Side-chain replacements in a minibinder against a DksA-type zinc finger protein

The target is a DksA-type zinc finger protein from Aeromonas.

Target sequence: MCELSEARLIEWRRRLESLWAEARAELVARMEATQVGEMGPELAQCDTEQLISIGQRLLPNQSAPLTARLLHVEAALCQMELGLYGLCADCEEPLSVAALDQDPALQRCPRCESRYRKGNHAHEL

Starting binder sequence: QNYAEYVKSLKREILEEASRRLGGTYSVEELKEAFEKALEKYPKEIRQLLRERNVEKIAEYMIMMLQ

A model of the two together, with the target as the first chain:
Amino acid sequence: MCELSEARLIEWRRRLESLWAEARAELVARMEATQVGEMGPELAQCDTEQLISIGQRLLPNQSAPLTARLLHVEAALCQMELGLYGLCADCEEPLSVAALDQDPALQRCPRCESRYRKGNHAHEL
Amino acid sequence: QNYAEYVKSLKREILEEASRRLGGTYSVEELKEAFEKALEKYPKEIRQLLRERNVEKIAEYMIMMLQ
């Protein structure tokens, strides 16, 4: 558990909401670029899971970085709502303030990130 | 993105369980406020229940905040 100041949390939340809007807008723009017809109204009504599903169908292998980014941003916002923000997803140790200032959607400390990448060979599904 | 899905589903399950027990009579915003109050009042208990993914007991605390 991290003794993060409320002012920092408010700033990080604001940045995350901006990143959310940016990631969503980029994903939608790429989807629209692949279609002949207009998709704007339909896509505007989609939640994130629906957008990810559509992106996997329309943009195989091209949407993954944007959907991963969107998911990490939403996970960070959910962590804030649950009181879990700023803790490593795997070991629960506090993430550094400097790392969160660079990327407020950061999910893992460097040690656990390395472990996750190695374990991904066995758990990638 | 197993971790991202884990956190998002935990939030969803907590809100759904509380809503189900209350007969769907509270808005999502009211349920979120109840969770915030429960976490503020019982921080150690709620954090342990989150670690255990004990959605039912978390919902019980939320219901107490609404009564």

All structures and binding outcomes here are computed predictions, with no laboratory measurements behind them.

1. Binder K11, on helix 1, lies against target C78, E81 and L82 and forms a salt bridge with E81. What does K11L do? Prediction: The replacement is expected to enhance affinity greatly. Leucine gives up the salt bridge but rests against E81 and L82, while binder V7 gains contact with target A75, and binder K32 with target E81. A nonpolar neighbor probably suits L82 better than a charged one. K11L is kept in the parent sequence, the best design so far, on which each step builds.

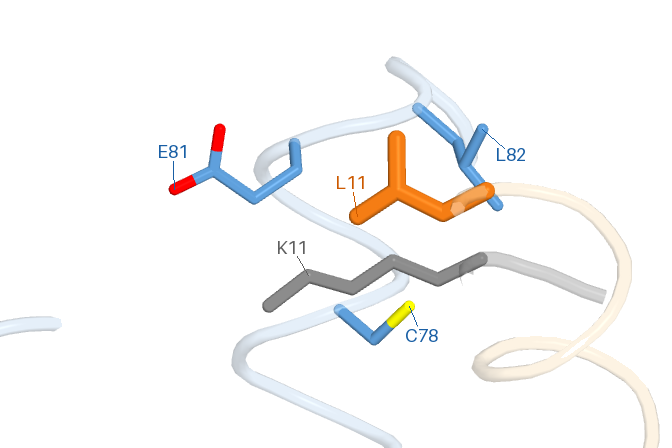
K11L beside target C78, E81 and L82, with the old side chain gray, the new one orange and target residues blue. The close-ups each come from a single predicted structure, whose polar contacts are dashed; only those that persist from model to model count as bonds in the text.

2. Binder E36, on helix 2, has no lasting contact with the target. How does E36N fare? Prediction: It is predicted to be neutral. Asparagine only grazes target E81, apparently too lightly to matter, and the parent sequence stays.

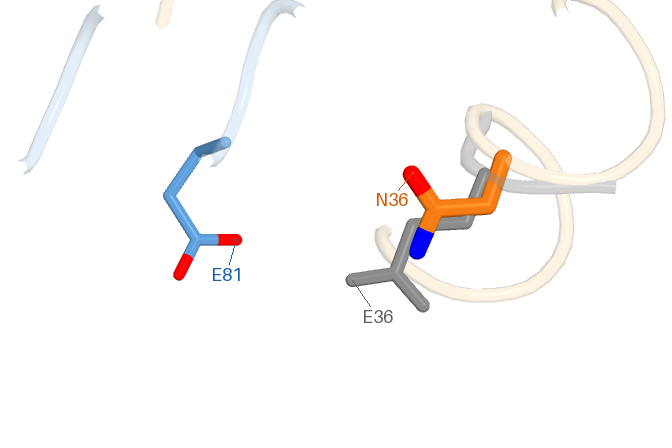
E36N with target E81.

3. Binder K8, on helix 1, forms a salt bridge with target E74 and touches C78. What follows from K8R? Prediction: Binding is predicted to weaken, so lysine stays. Arginine lies against both residues without forming the salt bridge, and binder V7 shifts from target A75 to Q79. The lost charge pairing is the likely cost.

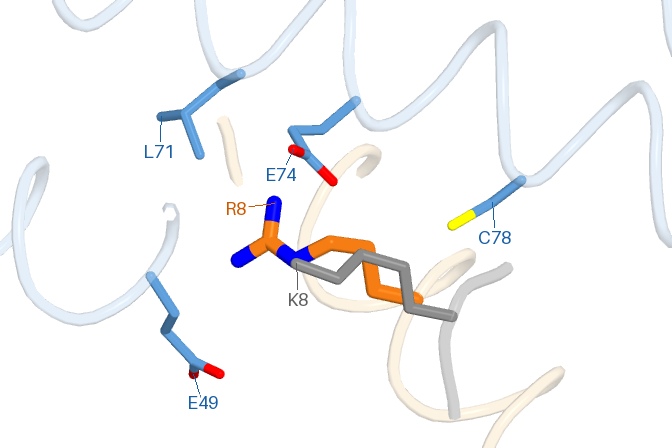
K8R with target E49, L71, E74 and C78.

4. Binder F35, on helix 2, rests on target L82. What is the effect of F35L? Prediction: The variant comes out ahead in the prediction and becomes the parent sequence. Leucine only brushes target E81 and L82, but binder L39 now reaches L82. The benefit may come from this neighboring packing.

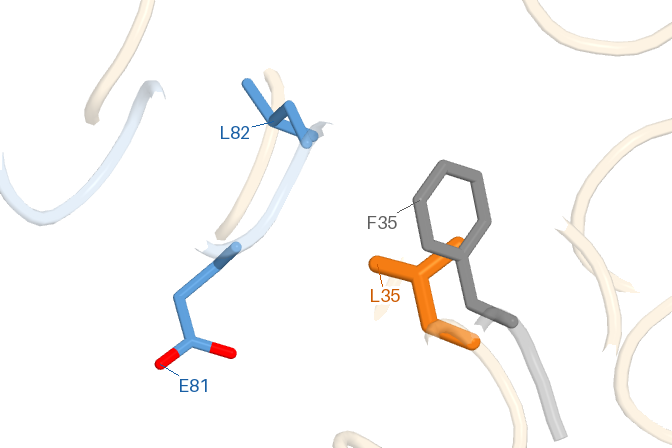
F35L with target E81 and L82.

5. Binder R47, on helix 3, leans on target L84. What happens with R47I? Prediction: It is predicted to destabilize the complex severely and is dropped. Isoleucine contacts target M1 instead of L84. Its branched, nonpolar side chain may fit this edge poorly, though the contacts do not explain so large a loss.

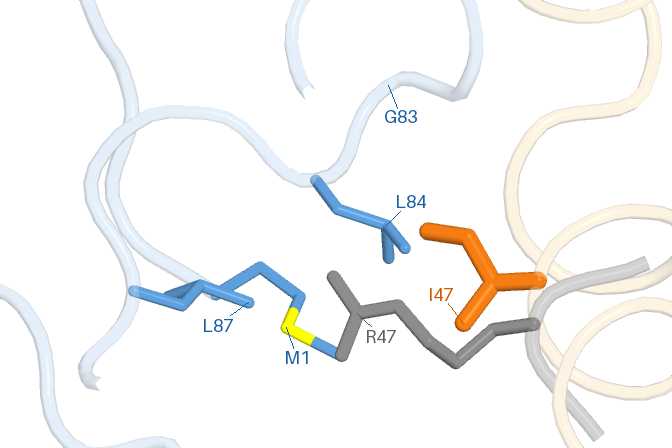
R47I with target M1, G83, L84 and L87.

6. Binder Q1, in the N-terminal loop, just skims target L71. How does Q1H compare? Prediction: Affinity is expected to stay about the same. Histidine finds no steady partner, suggesting that this end of the chain contributes little. The parent sequence stands.

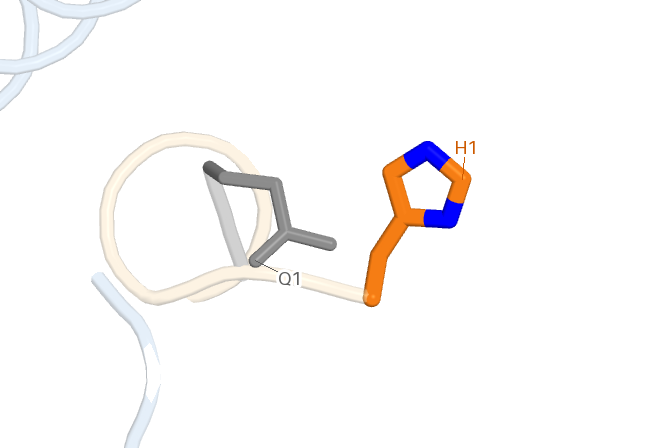
Q1H, with the old binder laid onto the new pose and no target residue near enough to draw.

7. Binder A4, on helix 1, sits against target L71. What does A4R bring? Prediction: This replacement is predicted to be strongly deleterious, and alanine stays. The variant cannot be placed reliably on the target. A long, charged side chain probably lacks room where a methyl group meets the target helix.

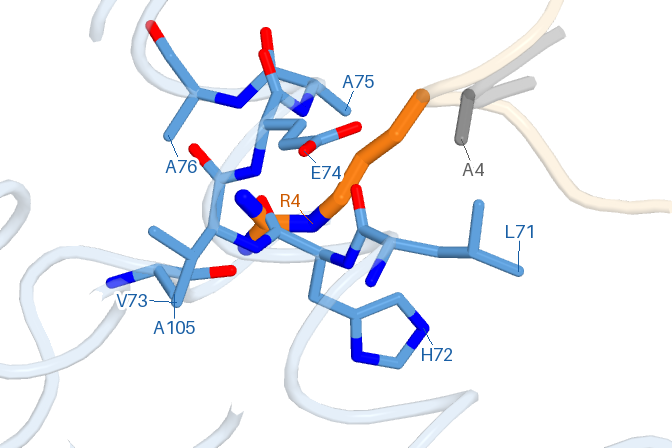
A4R laid onto the earlier design's pose, with target residues including L71, H72, E74 and A75.

8. Binder I14, on helix 1, makes glancing contact with target L82. What comes of I14M? Prediction: The two designs finish about level in the prediction. Methionine settles more fully against L82, and binder A4 gains target A75, but the added contact brings no evident benefit. I14M is not carried forward.

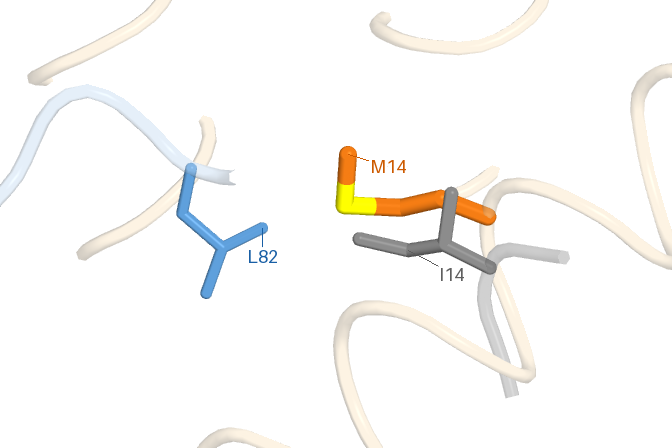
I14M with target L82.

9. Binder K32, on helix 2, lies against target E81. How does K32R affect binding? Prediction: It is predicted to be neutral, leaving the parent sequence unchanged. Arginine forms a salt bridge with E81, but the cost of taking water from the two charges may offset their attraction.

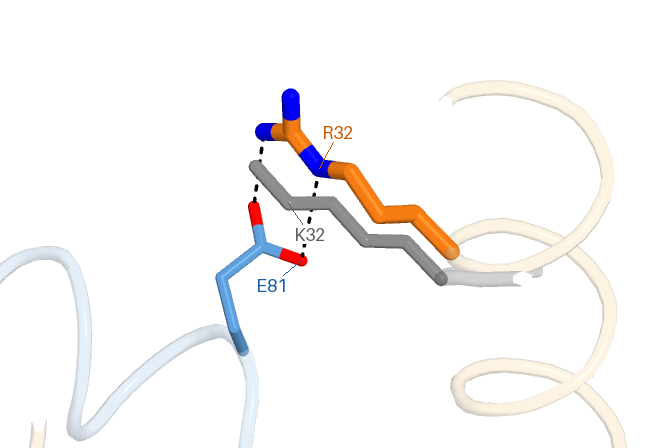
K32R with target E81.

10. Binder L10, on helix 1, presses against target L82. What does L10P do? Prediction: A large reduction in affinity is expected, so leucine stays. No dependable bound arrangement emerges. Proline lacks the backbone NH needed for helical hydrogen bonding, so it probably distorts helix 1 as well as removing a nonpolar contact.

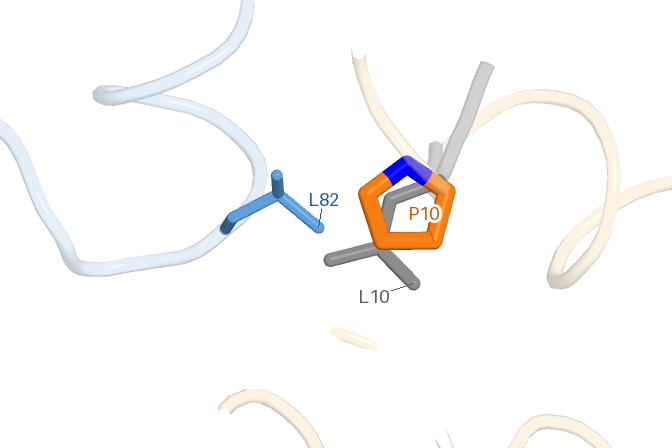
L10P laid onto the earlier design's pose, with target L82.

11. Binder V7, on helix 1, touches target A75, C78 and L82. What is the result of V7Y? Prediction: This step is predicted to strengthen binding, and V7Y joins the parent sequence. Tyrosine keeps those contacts, adds target Q79, L84 and A89, and hydrogen-bonds to Q79. Binder Y3 leaves Q79, lies against target D90 and hydrogen-bonds to D90 and R108. Fuller packing and the rearranged hydrogen bonds may both contribute.

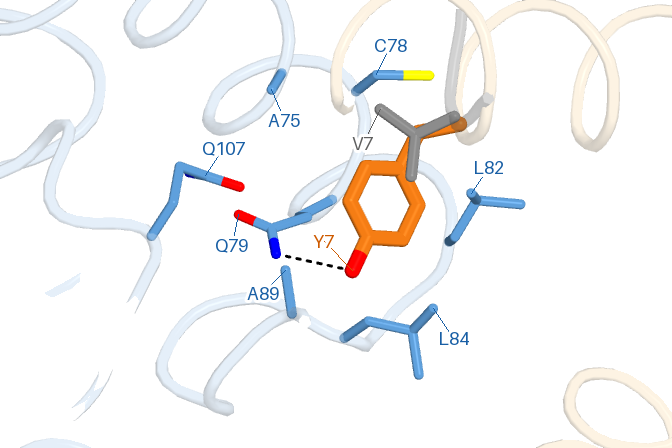
V7Y with target A75, C78, Q79, L82, L84, A89 and Q107.

12. Binder L50, on helix 3, nestles against target L82 and L84. How does L50W fare? Prediction: It comes out far behind in the prediction and is set aside. The binder's position on the target becomes uncertain. Tryptophan is also hydrophobic, but its rigid double ring is probably too bulky here.

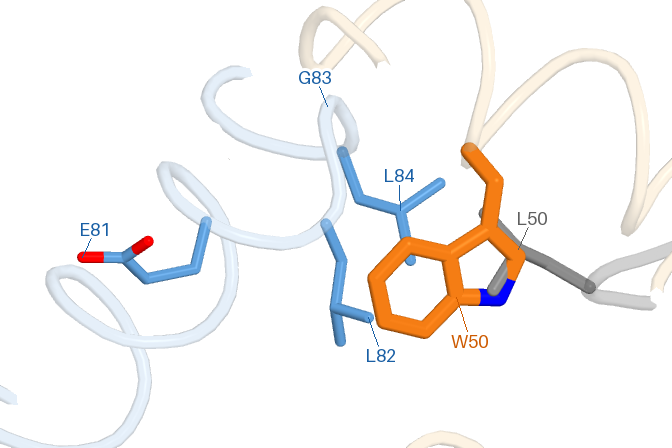
L50W laid onto the earlier design's pose, with target E81, L82, G83 and L84.

13. Binder L35 now only grazes target E81. What happens with L35Y? Prediction: The complex is predicted to be about as stable as before, and leucine stays. Tyrosine rests on target L82 and hydrogen-bonds to its backbone, while binder K32 gains a salt bridge with E81. However, binder L39 loses target L82 and G83, and binder R47 loses target L87. The gains and losses plausibly cancel, so step 4 does not imply that this position must be small.

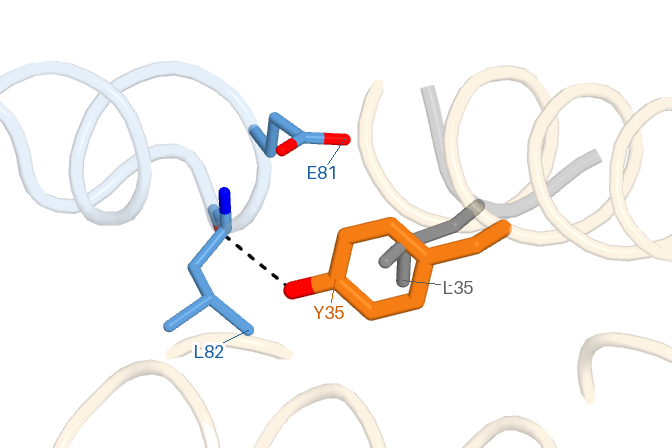
L35Y with target E81 and L82.

14. Binder Q48, on helix 3, has no steady partner on the target. What does Q48K do? Prediction: Little change in affinity is expected. Lysine also stays clear of the target, which likely explains the result, and it is not kept.

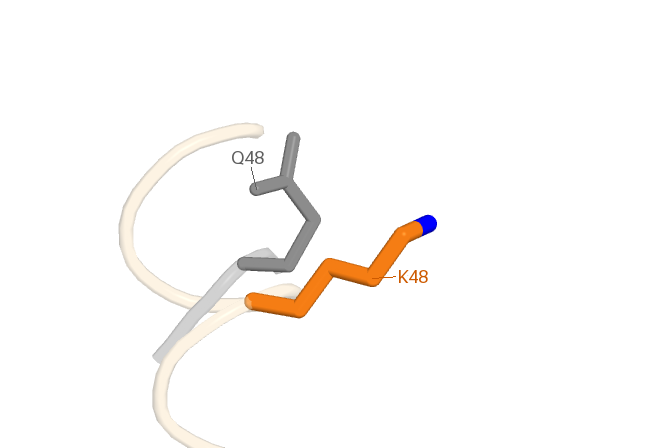
Q48K, with no target residue near enough to draw.

15. What about Q48E, which puts a negative charge at that same noncontacting binder position? Prediction: This too is predicted to be neutral, and the parent sequence stands. Glutamate makes no lasting target contact, so the position seems indifferent to charge.

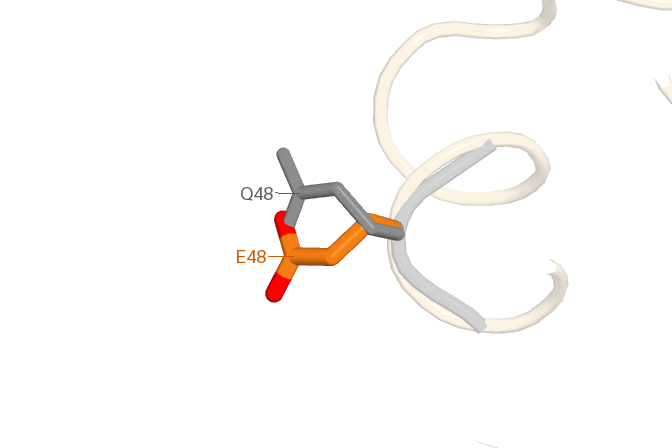
Q48E, with no target residue close enough to show.

16. Binder R47 now lies against target L87. What is the effect of R47A? Prediction: Binding is predicted to remain much the same, and arginine is retained. Alanine has no steady target contact. Elsewhere, binder K8 shifts its packing from target C78 to E74, and binder P43 meets target M1. Arginine appears dispensable in this parent sequence, so the loss in step 5 may owe more to adding isoleucine than to removing arginine.

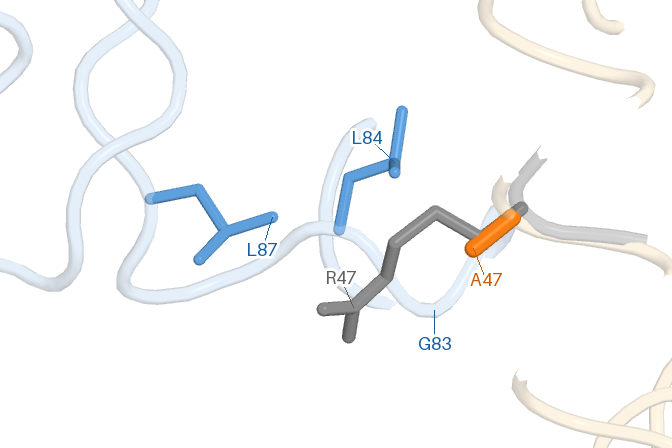
R47A with target G83, L84 and L87.

The best design overall carries V7Y, K11L and F35L. It comes out far ahead of the starting binder in the prediction, and its interface is modelled with confidence.

Final binder sequence: QNYAEYYKSLLREILEEASRRLGGTYSVEELKEALEKALEKYPKEIRQLLRERNVEKIAEYMIMMLQ

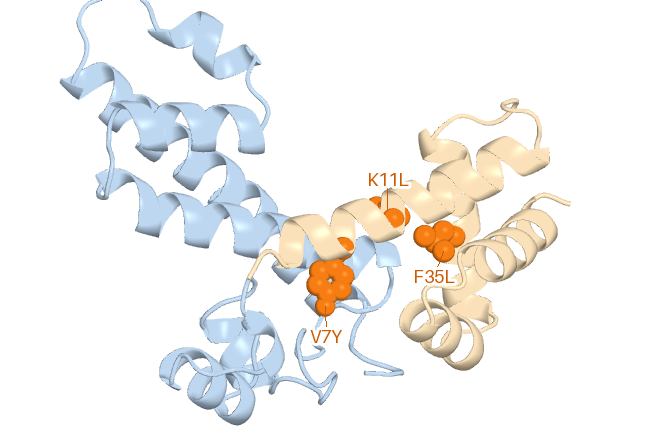
The final complex, with the target pale blue, the binder pale orange and the side chains that differ from the start as orange spheres.

The predictions favor a binder that covers the target's nonpolar patch around C78, L82 and L84, chiefly with helix 1. Binder L10 and L11 meet target L82, joined by L39 from helix 2 and L50 from helix 3. At binder position 11, leucine is strongly preferred to lysine, even at the price of a salt bridge. Position 7 favors tyrosine, which spans the patch and hydrogen-bonds to target Q79, while a small alanine suits position 4, against target L71 and A75. At position 35, leucine is favored over phenylalanine, and tyrosine does about as well as leucine once Y7 is present.

Polar contacts border this patch in the model: binder K8 pairs with target E74, binder R51 pairs with target E92, and binder Y3 hydrogen-bonds to target D90 and R108. Lysine is favored over arginine at position 8. Binder Y3, L39 and R51 are never replaced, so their roles rest on modelled contacts alone.

The predictions argue against arginine at binder position 4, proline at 10, isoleucine at 47 and tryptophan at 50. The replacements tried at 1, 14, 32, 36 and 48 make little predicted difference, even where they add a contact or a salt bridge.